The target is an HPr family phosphocarrier protein from an Elusimicrobiota bacterium.

Target sequence: MIEEEFVVKNKLGLHFKSANELVNRISRFKSIVKVMKDDEIADGKSILDLLCLCVSQNDKIKVIVDGEDEQEVIKVIRDLIEHNFYDTPLDNQQK

Starting nanobody sequence: QVQLVESGGGLVQAGGSLRLSCTASGYKFVIRSMAWYRQAPGKERELVAAISFSGRSGYADSVKGRFTISRDNTKNTVSLQMDSLKPEDTAVYYCNAENREHWYDPLQEFWGQGTQVTVSS

Backbone model:
């Protein structure tokens, strides 16, 4: 089991596009993924749970990964968060 | 077998209100997460609102302040109150549910057949 805290830096937080990117990257792995904000726990493989967690820019989240491929999964999650879920820069909002 | 049945769609004048309802049948446990999506002609399906088992909700920016999602866990029903309707809200609205009984179980996803909402100017 791995626990790691992150600060979400992208402007829109964990909105539909970023939540969808997270789910798409991790759904094939066997590990359980939990995303926590405050006292609320979301299923990291559920777009709806993630959206209802209501993570905004600069919010702190805890990610819990538990399973045989947990080391691989946490690296994927770390990469996503560090690169703002590969979300489009703000200047692309005009497209 | 879980089936989602939507109701409440129809034709309404701009500025009016509608209440959509979706009931999960064939389900013996409370569904964890439910949502409404919509798809207008020529556009991609988009999330409108989502609600968790605990009642936390999220909304698309375009409907925030006008739409309210709610649920009744005793009836496995999710509702969408749509106020101050605009012509651009015209779409087919779809009920969506996600569920997982145990953490290691595959996530299950369910969709309703859709209900038409038409807002005339």

All structures and outcomes here come from computation, not from experiment.

Binder R32 forms a salt bridge with target D49, and R100 with target D43; S52 rests against target C52, and N96 grazes target L48. Statement: R32W, S52F, N96H and R100T together would impair recognition of the target. True?

Prediction: True, recognition would be severely impaired. No reliable bound arrangement emerges, and the starting design remains the parent. Removing two salt bridges may contribute, but no mutation is isolated.

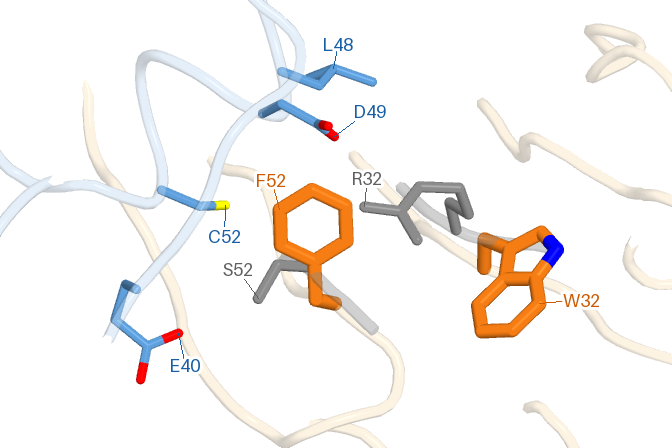
Binder S52F and R32W near target E40, L48, D49 and C52, with old side chains gray, new ones orange and target residues blue. Only one of the repeated predictions is pictured each time, with dashes for its possible hydrogen bonds; the description keeps to bonds found in a majority of the models.

Binder S52 lies against target C52, while S57 brushes target C54. Is the S52E/S57R variant predicted to bind the target more strongly?

Prediction: No, it appears to bind far more weakly. It cannot be placed with confidence and is dropped. One possible cause is repulsion between the new glutamate and target E40 and D49.

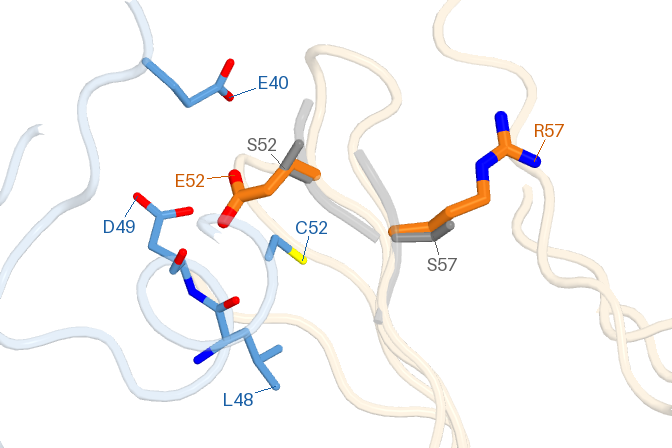
Binder S52E and S57R laid onto the parent's pose, with target E40, L48, D49 and C52.

In the binder's CDR2 loop, S52 contacts target C52, S54 hydrogen-bonds to target E40, and S57 just reaches target C54. Good or bad for binding: S52N, S54R and S57T?

Prediction: Good. This variant becomes the parent. N52 keeps the contact with target C52 and hydrogen-bonds to target D49, while R54 and T57 touch the target only lightly. Binder S33 loses its hydrogen bond to target D49; binder R56 loses one to the backbone of target L53 but escapes the like charge of target K37. Asparagine's longer reach or the eased repulsion may help.

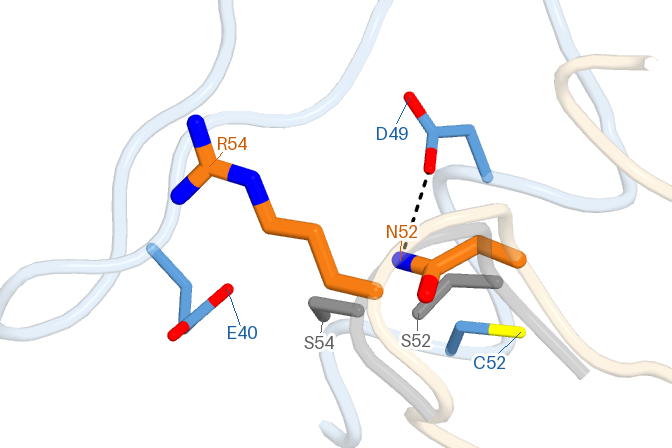
Binder S52N and S54R, with target E40, D49 and C52.

In CDR3, binder E98 hydrogen-bonds to target S46 and presses against target S46 and L48. Statement: E98L would impair recognition of the target. True?

Prediction: True, recognition would suffer greatly, so the parent stays. No convincing complex forms. In this parent, the hydrogen bond may help hold the binder in place, a job leucine's side chain cannot do.

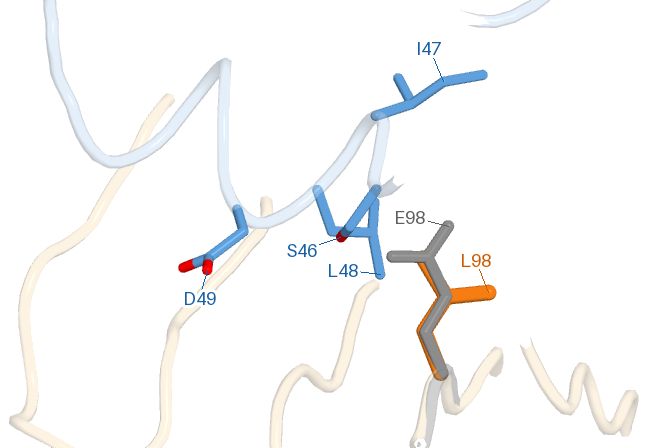
Binder E98L laid onto the parent's pose, with target S46, I47, L48 and D49.

Binder G58 in CDR2 skims target L51 and C52, while N99 in CDR3 has no consistent partner. Is the G58F/N99G variant predicted to bind the target more strongly?

Prediction: Yes, it appears to bind more strongly, and both mutations carry forward. F58 packs against target L51, binder L47 trades target L51 for L48, and binder E98 stops packing against target S46. Covering a hydrophobic leucine with an aromatic ring plausibly helps, though G99 may also contribute through loop shape.

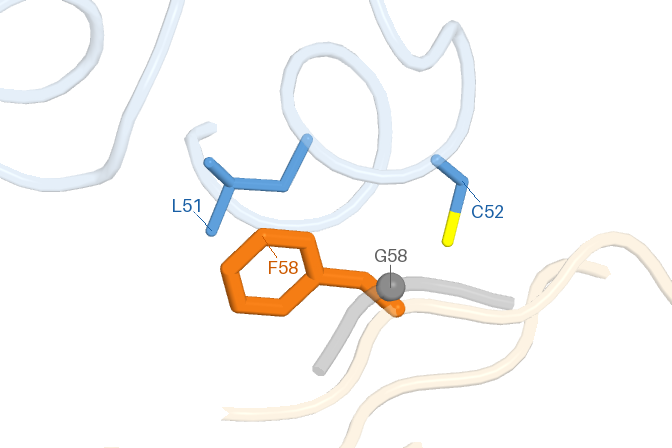
Binder G58F, with target L51 and C52.

Binder S33 and E98 both contact target L48; E98 also hydrogen-bonds to target S46, on which binder L107 leans. Good or bad for binding: S33H, E98T and L107K?

Prediction: Very bad. The variant has no dependable binding position and is set aside. Histidine may crowd target L48, and threonine may be too short to replace glutamate, but their effects cannot be separated from the lysine's.

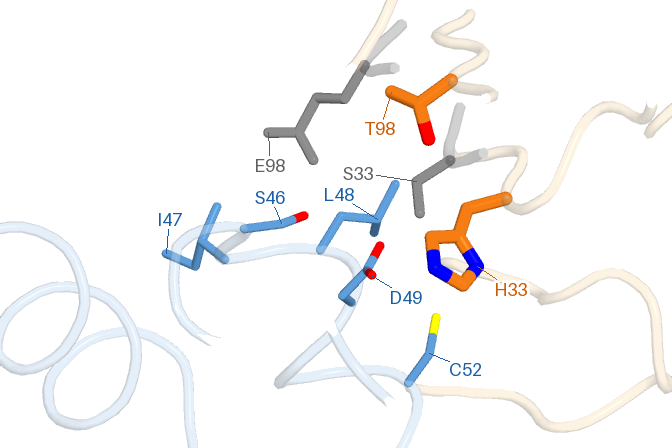
Binder S33H and E98T, with target S46, I47, L48, D49 and C52.

Binder F58 sits against target L51. Statement: F58I would impair recognition of the target. True?

Prediction: Not true; recognition stays about steady, and the parent keeps F58. I58 contacts target L51 and C52. Elsewhere, hydrogen bonds appear, while some packing on target L48 and a salt bridge to target E40 disappear. A branched hydrophobic side chain seems to serve about as well as the ring.

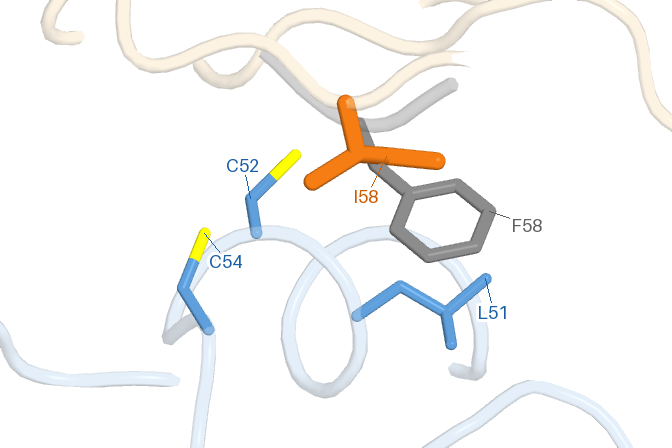
Binder F58I, with target L51, C52 and C54.

In the current parent, binder E98 hydrogen-bonds to target S46 and contacts target L48. Is the E98L variant predicted to bind the target more strongly?

Prediction: Yes, it appears to bind more strongly and becomes the parent. L98 nestles against target S46 and L48. Binder N52 and Y104 gain hydrogen bonds to target E40 and D66, respectively, although binder R56 nears target K37 again. Leucine may suit this spot by avoiding a buried charge. The same mutation fares badly without G58F and N99G, so its benefit evidently depends on one or both.

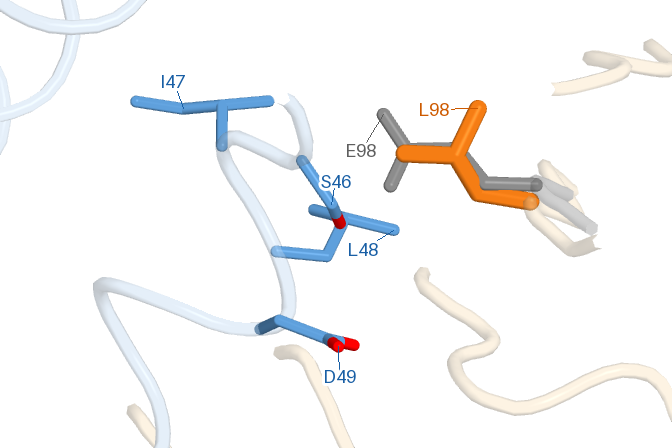
Binder E98L, with target S46, I47, L48 and D49.

Binder N52 engages target E40 and C52, F58 covers target L51, R100 pairs with target D43, and Y104 meets target I32 and D66. Good or bad for binding: N52S, F58Y, R100K and Y104M?

Prediction: Bad, by a wide margin, and the parent stands. No trustworthy complex is found. Even fairly conservative substitutions alter reach and hydrogen bonding, and several together may loosen too much.

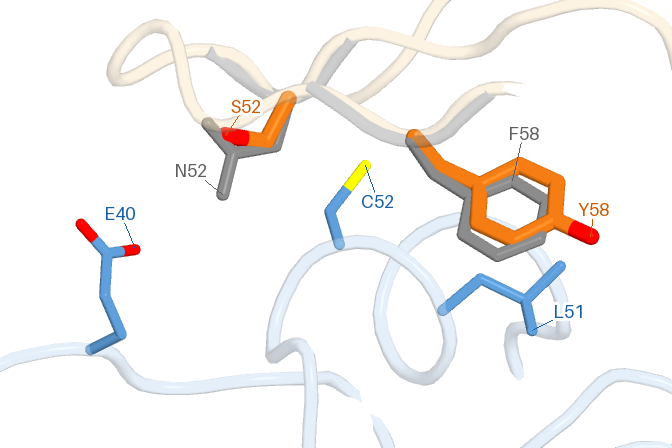
Binder F58Y and N52S laid onto the parent's pose, with target E40, L51 and C52.

Binder I51 grazes target C52, F58 contacts target L51, and W103 spreads across target I32, K34, I41 and D43. Statement: I51Q, F58L and W103Y would impair recognition of the target. True?

Prediction: True, recognition would be sharply impaired. The binder's placement becomes uncertain, and nothing is kept. Tyrosine may cover the target's strands less fully than tryptophan, though either accompanying mutation could be responsible.

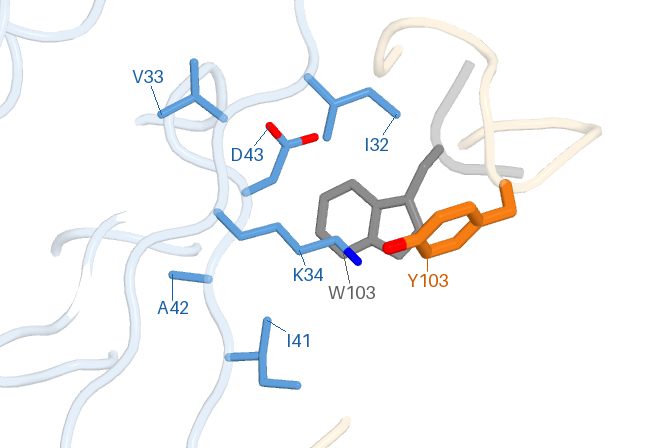
Binder W103Y laid onto the parent's pose, with target I32, V33, K34, I41, A42 and D43.

Binder I31 in CDR1 makes no lasting target contact. Is the I31S variant predicted to bind the target more strongly?

Prediction: No, it appears to bind much more weakly, so I31 stays. S31 also lacks a steady partner, while binder Y104 loses its packing on target I32 and a hydrogen bond to target D66. The effect seems indirect; perhaps isoleucine supports the binding loops.

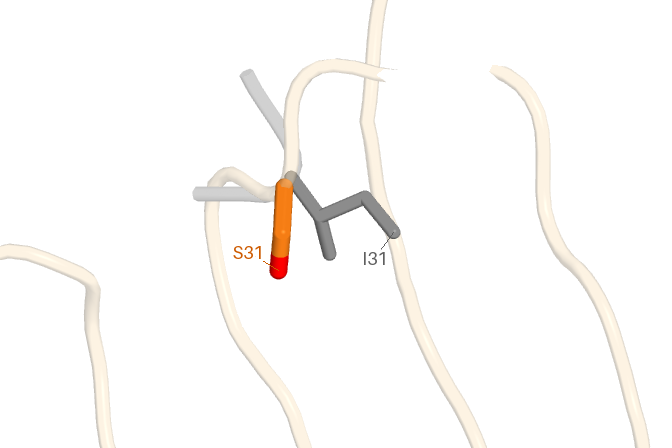
Binder I31S, with the parent laid onto the new pose and no target residue close enough to draw.

Binder S33 touches target L48 and hydrogen-bonds to target D49, N52 engages target E40 and C52, and L107 rests on target K45 and S46. Good or bad for binding: S33Y, N52D and L107Y?

Prediction: Very bad. No clear binding mode emerges, and the parent is unchanged. The tyrosines may be too bulky, and aspartate may repel target E40.

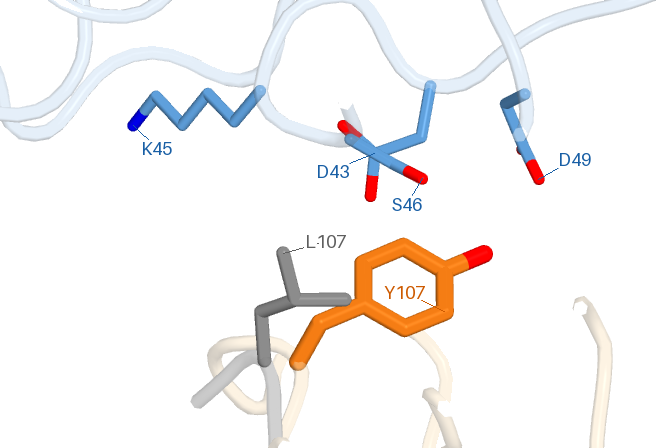
Binder L107Y laid onto the parent's pose, with target D43, K45, S46 and D49.

Binder R32 forms a salt bridge with target D49, whereas binder F53, D105 and Q108 have no stable target contacts. Statement: R32G, F53K, D105S and Q108E would impair recognition of the target. True?

Prediction: Not true; recognition would improve, and all four join the parent. None of the new residues steadily touches the target, so the contacts do not explain the gain. The salt bridge appears dispensable in this combination.

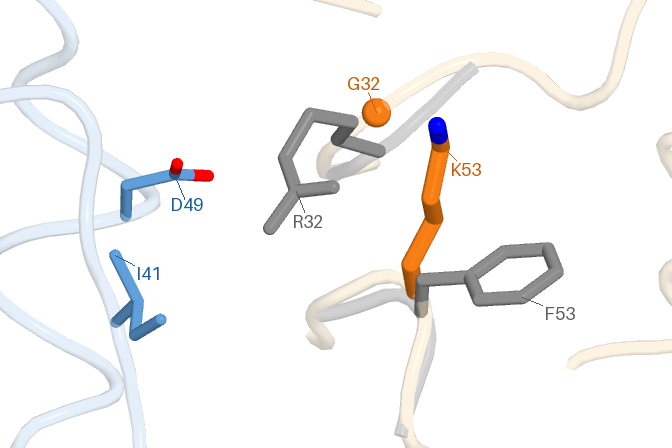
Binder R32G and F53K, with target I41 and D49.

Binder Y104 in CDR3 lies against target I32. Is the Y104D variant predicted to bind the target more strongly?

Prediction: No, it appears comparable, and the parent retains Y104. D104 makes no persistent contact, suggesting that the ring's packing adds little here.

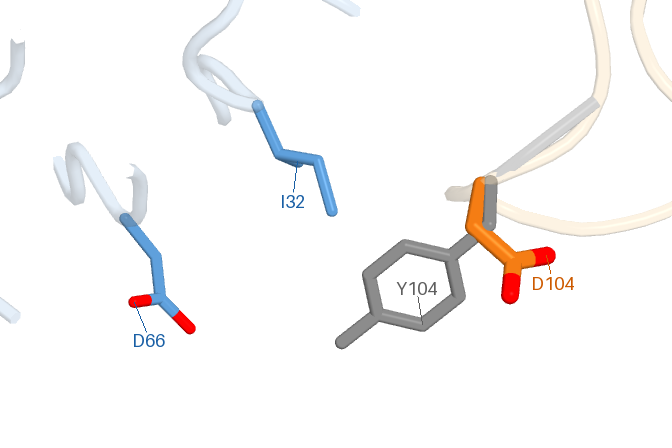
Binder Y104D, with target I32 and D66.

Binder I51 in CDR2 only brushes target C52. Good or bad for binding: I51L?

Prediction: Very bad, so I51 stays. Leucine makes the same faint contact, leaving the loss unexplained at the interface. Isoleucine's branching close to the backbone may matter for the binder's own packing.

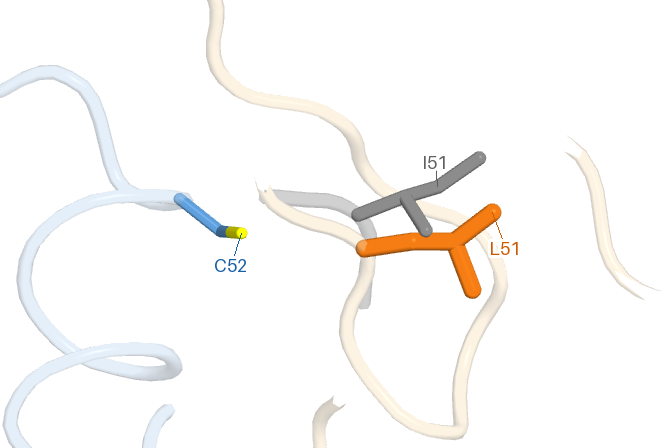
Binder I51L, with target C52.

Binder N52 hydrogen-bonds to target E40 and contacts target C52, while F58 covers target L51. Statement: N52W and F58M would impair recognition of the target. True?

Prediction: True, recognition would be greatly impaired. The variant finds no convincing fit and is discarded. Tryptophan may be too large for asparagine's place, though methionine could share the blame.

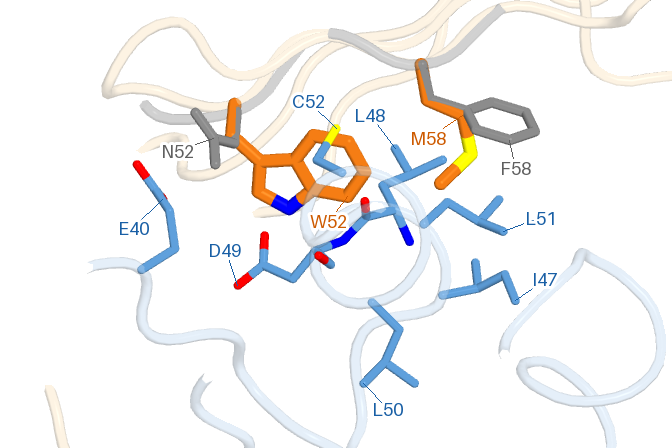
Binder N52W and F58M laid onto the parent's pose, with target E40, I47, L48, D49, L50, L51 and C52.

The best design overall carries R32G, S52N, F53K, S54R, S57T, G58F, E98L, N99G, D105S and Q108E. It is predicted to bind far better than the start, with a confidently modelled interface.

Final sequence: QVQLVESGGGLVQAGGSLRLSCTASGYKFVIGSMAWYRQAPGKERELVAAINKRGRTFYADSVKGRFTISRDNTKNTVSLQMDSLKPEDTAVYYCNALGREHWYSPLEEFWGQGTQVTVSS

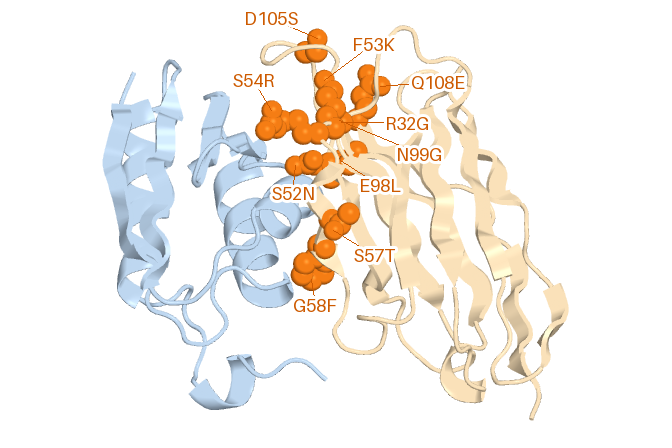
The final complex, with the target pale blue, the binder pale orange and side chains that differ from the start as orange spheres.

The predictions favor hydrophobic cover for the target's helical patch of F16, L48 and L51. The binder supplies it through A35, L47, phenylalanine or isoleucine at 58 and, once F58 and G99 are present, leucine at 98. Nearby acids meet polar or positive partners: binder S33 hydrogen-bonds to target D49 and N52 to target E40, while R54 pairs with target D39 and E40, and R100 with target D43. Binder W103 lays a broad ring across the target's strands, and L107 covers target K45 and S46.

The predictions also favor preserving binder I31 and I51, despite their scant target contact. They argue against bulky residues at binder 33 and 52, acids at 52, and replacing R100, W103 or L107, although that evidence comes only from combined mutations.